Engineer: The target is HypA, a bacterial hydrogenase maturation factor. The site spans one face of a helix, the loop after it and the neighbouring strands.

Target sequence: MHEASIVQSLIDLVRENVPEGSRVRKVHVRVGLLTGISPDSMQFYFEILREGTPCEEADLAVALEPLKAECESCGRQMMLDEPLWLCPHCGGSRLRFANGDELNLSSIEVEDGENLHA

Starting nanobody: QVQLQESGGGLVQPGGSLRLSCAASGLISIVNSMSWYRQAPGKERELVATTKALSDLTQYADSVKGRFTISRDNAKNTVSLQMNSLKPEDTAVYYCNLKASTIIGSTEYWGQGTQVTVSS

A model of the two together, with the target as the first chain:
């Protein structure tokens, strides 16, 4: 995925969901670990692309979602902060992931207006 | 997971009023739109009313304009349908529909429906 394109799509989505003339204070996104998206890259492009938009002075809060995994060899369930292909408990190679593709706009905080939350 | 809970249906005489409500839980993305559909026996499901998040953009089926009013509570992700001057032809199962937008797409959710019956 190209982070600049993702951030442009995010800003466009925010614009579609707020009244004209709104000033956005904060944007919250939830990003899955299997997307490969870097929060630092999102922050970098957000600061560039927000110029001239309702997000011009907004902060971006990026939350990486932990990865829910189950090892099919030993049956253990785990929450991972990074993608792993081998079970950290038994060394088995058959990890199954229940999530990891999140790319969600979870809330918009608007100055002197109605906030939107999931 | 995401759940939509409709309420407010029932039996009412012609000319009467009902207020339907639909509440969403388990959402992970902000809601783009909330809508009411209905399906009468032997007929296809039809759009009744729709509204967007912080927009005053609403749409109504021609058959309900001036009689039905859709409203939305964004803080609770709840949509209501005030139905006035009810007619026998408004008899149907009413379904709540919700579209939640992600950065690169959307997800659509449906409720189980609530029965509205208008008869003498």
């Amino acid at each position: 995925m190209h982070e600049a394109s993702i951030v442009q799509s995010l800003i466009d989505l925010v614009r579609e969901n707020v009244p004209e003339g709104s000033r956005v204070r904060k944007v919250h996104v939830r990003v899955g670990l299997l997307t490969g998206i870097s929060p630092d890259s999102m922050q970098f492009y957000f600061e560039i692309l927000r110029e001239g938009t309702p997000c011009e002075e907004a902060d971006l809060a990026v939350a990486l979602e932990p990865l829910k995994a189950e090892c099919e060899s030993c049956g253990r369930q785990m929450m991972l902060d990074e993608p792993l292909w081998l079970c950290p408990h038994c060394g088995g190679s058959r990890l199954r992931f229940a999530n990891g593709d999140e790319l969600n706009l979870s809330s918009i905080e608007v100055e002197d207006g109605e906030n939107l939350h999931a | 997971q995401v759940q939509l809970q409709e309420s407010g249906g029932g039996l009412v005489q012609p000319g009467g009023s009902l207020r339907l409500s639909c509440a969403a839980s388990g959402l992970i993305s902000i809601v783009n739109s909330m809508s009411w559909y209905r399906q009468a026996p032997g007929k296809e499901r039809e759009l009744v009313a729709t509204t967007k998040a912080l927009s005053d953009l609403t749409q109504y089926a021609d058959s309900v304009k001036g009689r039905f009013t859709i409203s939305r509570d964004n803080a609770k992700n709840t949509v209501s349908l005030q139905m006035n001057s009810l007619k026998p032809e408004d008899t149907a199962v009413y379904y709540c529909n919700l579209k939640a937008s992600t950065i690169i797409g959307s997800t659509e959710y449906w409720g189980q429906g609530t029965q509205v019956t208008v008869s003498s």

Analyst: Every structure and outcome here is an in silico prediction, based on how a model judges the interface rather than on measurement. Numbering is sequential along each chain, not by an antibody scheme.

Engineer: In the binder's CDR3, I104 rests against target L103. What does I104P do?

Analyst: It ranks far lower, and the model cannot place the binder with confidence. Proline restricts the backbone and may distort the loop beside binder I103, which makes a backbone hydrogen bond to the target.

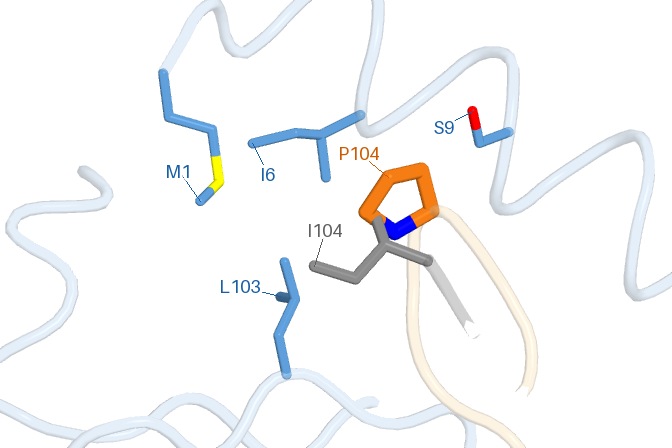
I104P near target M1, I6, S9 and L103, with the old side chain gray, the new one orange and target residues blue. Each close-up shows one of several predicted models, with close polar atoms joined by dashes; the text counts only contacts that most of the models share.

Engineer: L27 in CDR1 touches target A118. How does L27I fare?

Analyst: It underperforms in silico. I27 keeps no steady contact, and binder A53, L54 and N74 lose contacts with target L116 or E114. Branching closer to the backbone may loosen the fit along the target's tail.

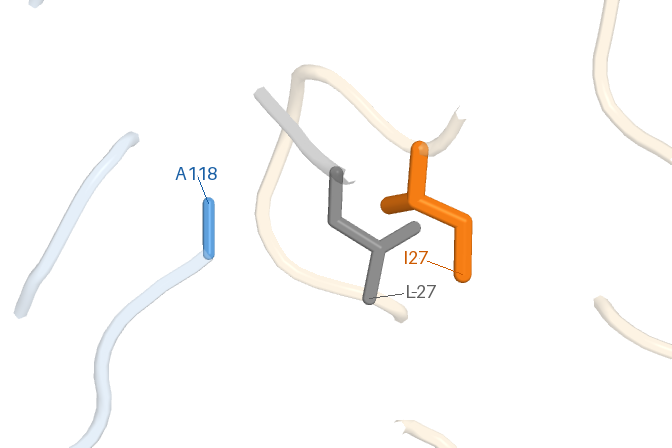
L27I beside target A118.

Engineer: I30 in CDR1 contacts target N17, L105, S106, I108, L116 and H117, with a backbone hydrogen bond to L105. What about I30L?

Analyst: That candidate is predicted to bind more weakly. The pose shifts, L30 retains only target S106, and binder S29 loses its hydrogen bond to target N104. Leucine is the same size, so shape probably matters here.

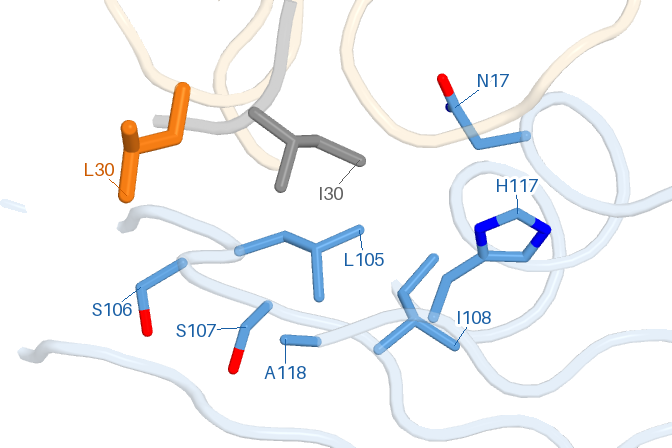
I30L among target N17, L105, S106, I108 and H117.

Engineer: And S29G, replacing the CDR1 serine that hydrogen-bonds to target N104?

Analyst: It is computed to be strongly unfavorable, with no reliable pose. Glycine removes the hydroxyl and makes the loop more flexible, and either could be responsible.

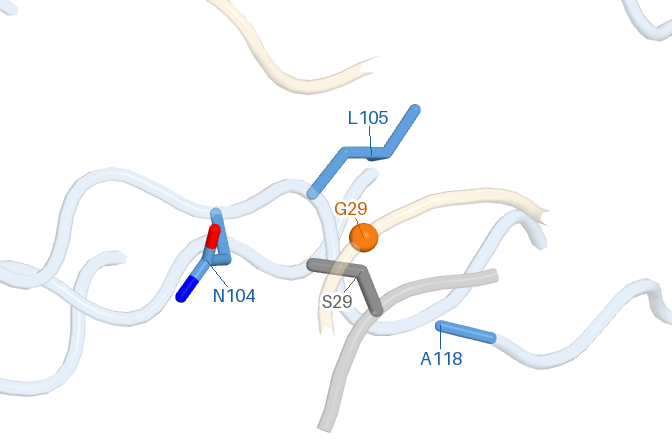
S29G near target N104, L105 and A118.

Engineer: I30V shortens the isoleucine lying against target L105, S106 and I108. What happens?

Analyst: It ranks lower. The binder moves, and V30 contacts only target N104. Valine keeps the branching but may lack the reach to hold the starting pose.

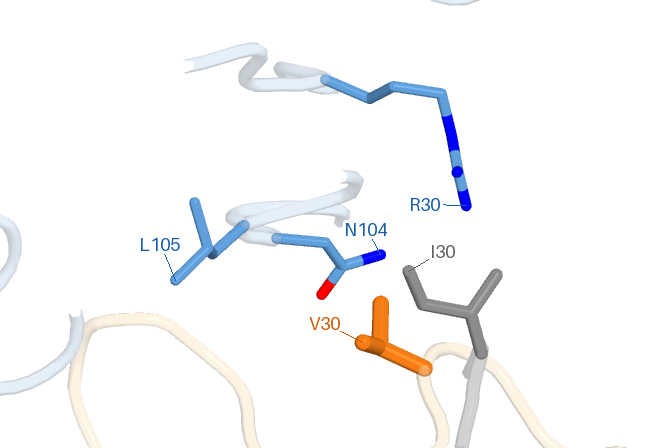
I30V near target R30, N104 and L105, with the old binder laid onto the new pose.

Engineer: I103 in CDR3 nestles among target I6, S9, L10 and L103, pairing backbones with the last. How about I103Y?

Analyst: By the model, it is far less likely to bind, and no dependable pose emerges. This largely aliphatic groove between helix and strand probably cannot accommodate a bulky ring with a polar tip.

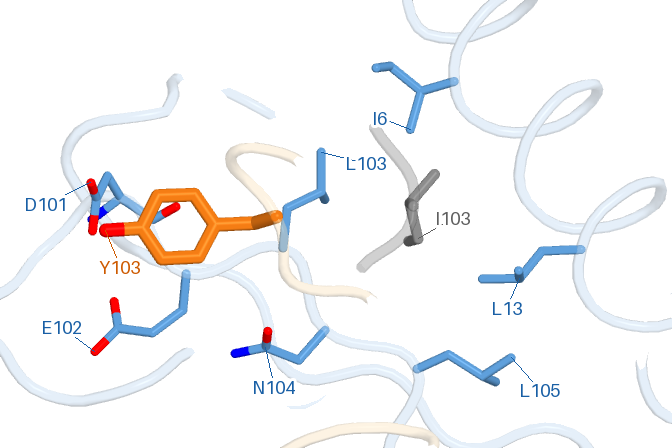
I103Y laid onto the earlier design's pose, near target I6, L13, L103 and L105.

Engineer: N32 in CDR1 only grazes target N17. What comes of N32R?

Analyst: It underperforms badly in silico, leaving the binder's placement uncertain. That faint contact doesn't explain so large a drop, though a long, charged side chain might crowd the interface.

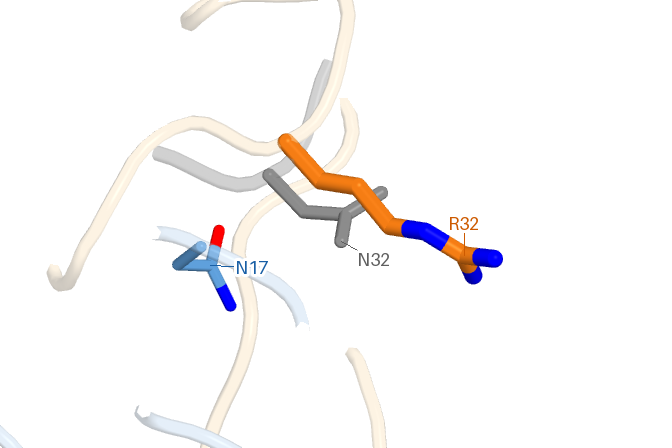
N32R beside target N17.

Engineer: I103L puts an isomer in the groove by target I6, S9, L10 and L103. How does it compare?

Analyst: Predicted binding is much weaker, without a convincing pose. Hydrophobicity alone seems insufficient, and isoleucine's branching may suit both the groove and the extended backbone needed for pairing.

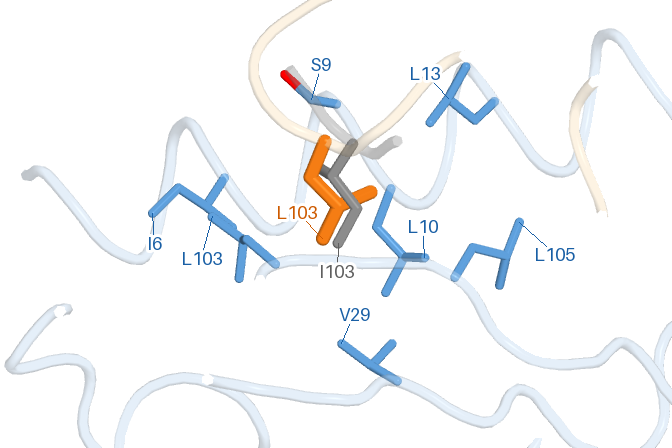
Binder I103L among target I6, S9, L10, V29 and L103.

Engineer: V31 in CDR1 brushes target N17. What does V31A give?

Analyst: The swap is computed to be unfavorable. A31 meets target L13 in a shifted pose, while binder I28 and S29 lose target N104. Valine's bulk may help support the loop.

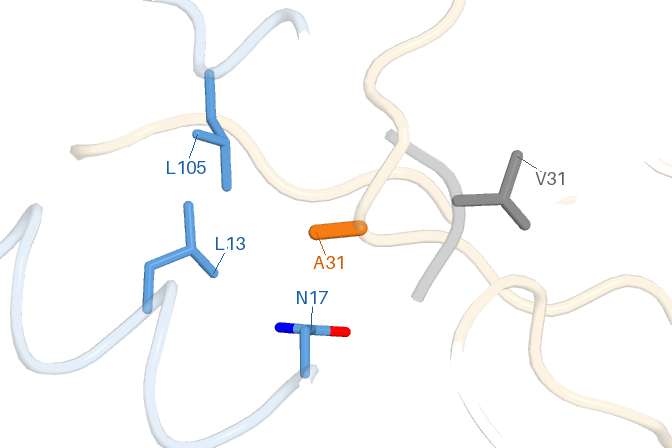
V31A near target L13, N17 and L105.

Engineer: T102 in CDR3 lightly touches target L13, L103 and N104. And T102S?

Analyst: This candidate ranks lower. Serine keeps those light contacts, but the pose moves and CDR1 loses contacts with target N104 and N17. Threonine's methyl may help set the shape of CDR3.

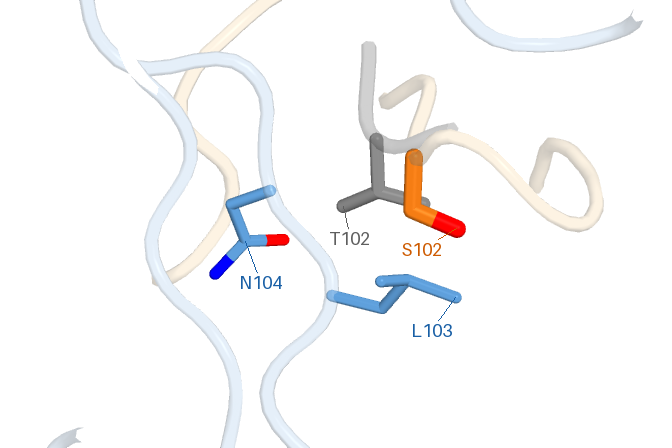
T102S beside target L103 and N104.

Engineer: S55 in CDR2 has no consistent contact with the target. What about S55F?

Analyst: It is predicted to bind more tightly and becomes the best design so far. F55 lies against target N17, V18, P19, I108 and V110. The pose shifts, bringing binder V31 onto target L13 and L105, and binder L57 onto target V18. Binder I28 and S29 give up target N104, and binder I30 leaves target N17. Covering a mostly hydrophobic patch with the ring probably outweighs those losses.

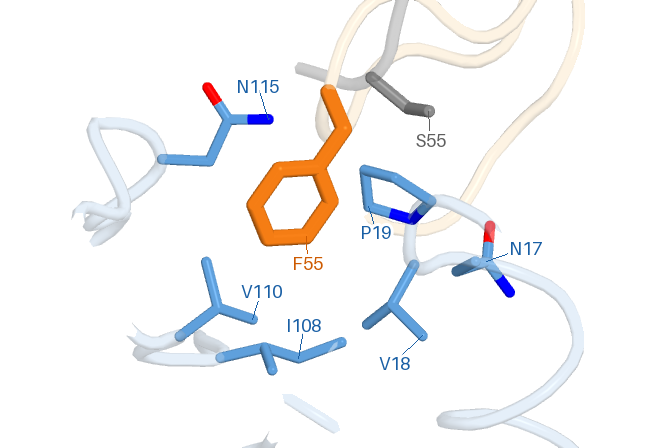
S55F near target N17, V18, P19, I108 and V110, with the old binder laid onto the new pose.

Engineer: With S55F carried forward, what does F55Q do at that patch?

Analyst: It underperforms the phenylalanine design in silico. Q55 merely skims target E16 and N17. Binder K52 loses its hydrogen bond to the backbone of target E16, and binder L57 leaves target V18 and P19. A flexible amide is probably a poor cover for this nonpolar surface.

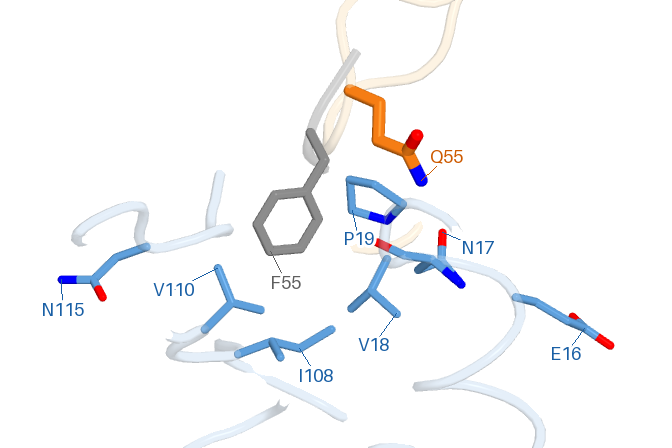
F55Q among target E16, N17, V18, P19, I108 and V110.

Engineer: In the best design so far, S101 in CDR3 just reaches target L13. How does S101F do?

Analyst: It ranks far lower, and the model settles on no trustworthy arrangement. There may be no room for a ring so close to the helix.

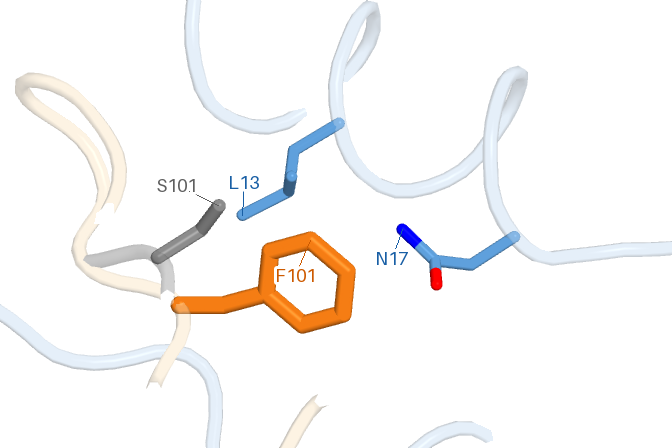
S101F beside target L13 and N17.

Engineer: F55G removes the ring from target N17, V18, P19, I108 and V110. What follows?

Analyst: The model makes it less likely to bind. G55 only grazes target P19, the pose shifts, and binder K52 and L57 lose contacts with target E16 and V18, respectively. Binder I30 regains its backbone bond to target L105, apparently without compensating. Serine, glutamine and glycine all trail phenylalanine, suggesting that this position needs nonpolar bulk.

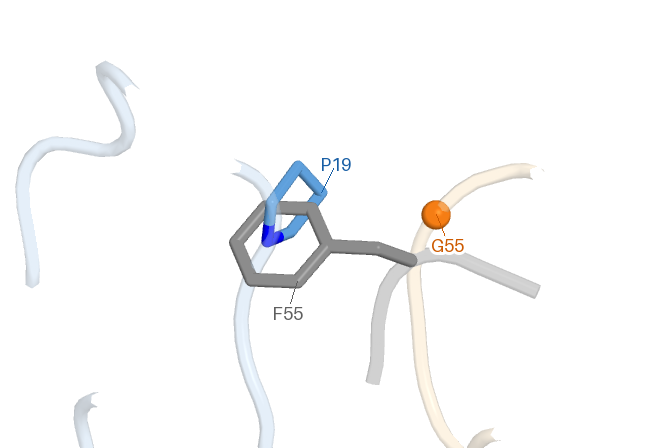
F55G near target P19, with the old binder laid onto the new pose.

Engineer: Binder I103 now contacts target V29 and N104 as well as I6, S9, L10 and L103, and keeps its backbone bond. What about I103T?

Analyst: That is computed to be highly unfavorable, with no credible pose. Threonine branches like isoleucine but is smaller and polar. Taken with tyrosine and leucine, it suggests the groove selects for both shape and hydrophobicity.

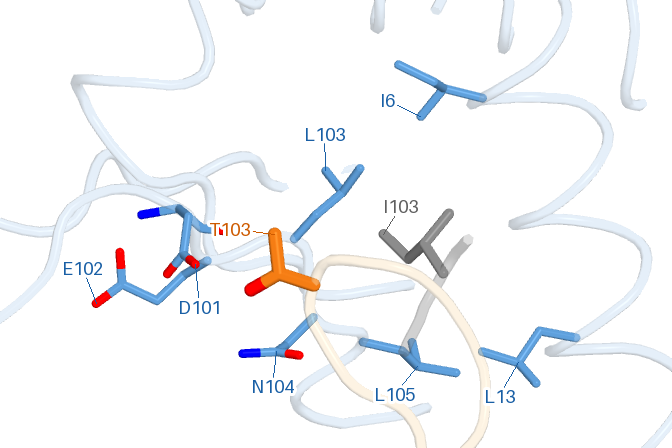
I103T laid onto the earlier design's pose, near target I6, L13, L103 and N104.

Engineer: With F55 present, binder I30 rests only on target S106. How does I30T fare?

Analyst: It outperforms the best design so far in silico and is kept. T30 still sits on target S106, so the contacts don't explain the gain. A small polar residue may suit a position that is now less enclosed. Leucine and valine were tried in the starting design, where this position had many more partners.

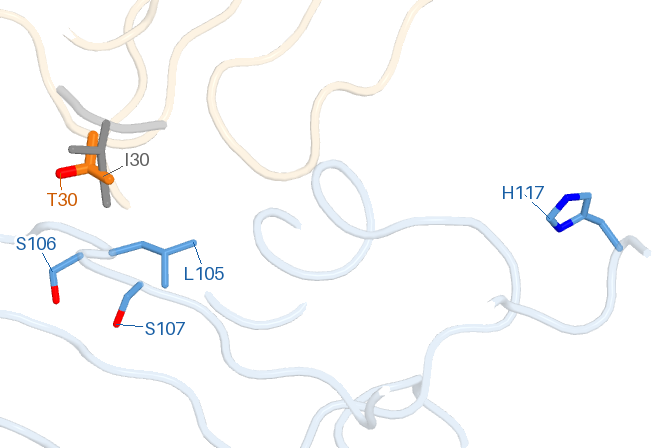
I30T near target L105, S106, S107 and H117.

Engineer: Which design is best overall?

Analyst: The one carrying S55F/I30T. It ranks far higher than the start, and its predicted interface is moderately confident.

Final sequence: QVQLQESGGGLVQPGGSLRLSCAASGLISTVNSMSWYRQAPGKERELVATTKALFDLTQYADSVKGRFTISRDNAKNTVSLQMNSLKPEDTAVYYCNLKASTIIGSTEYWGQGTQVTVSS

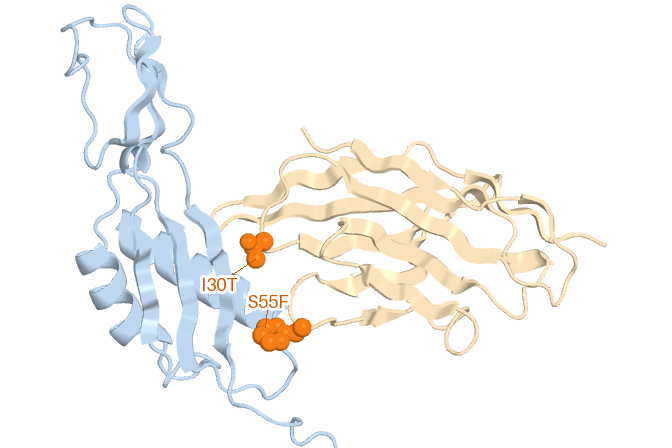
The final complex, with the target pale blue, the binder pale orange and the side chains changed by S55F/I30T as orange spheres.

Engineer: What does this target want from a binder?

Analyst: The predictions favor two hydrophobic anchors. One is isoleucine at binder 103, filling the groove by target I6, L10 and V29 and pairing backbones with target L103, with binder I104 alongside. The other is a large nonpolar side chain at binder 55, here phenylalanine, covering target V18, P19, I108 and V110, flanked by binder L54 and L57. Binder V31 adds contact with target L13 and L105, and binder K52 hydrogen-bonds to the backbone of target E16. Once F55 is present, threonine is favored over isoleucine at binder 30.

The predictions argue against reshaping either anchor or making it polar, and against proline at binder 104, glycine at 29, arginine at 32 and phenylalanine at 101. In the starting pose, they also disfavor the conservative swaps tried at binder 27, 30, 31 and 102.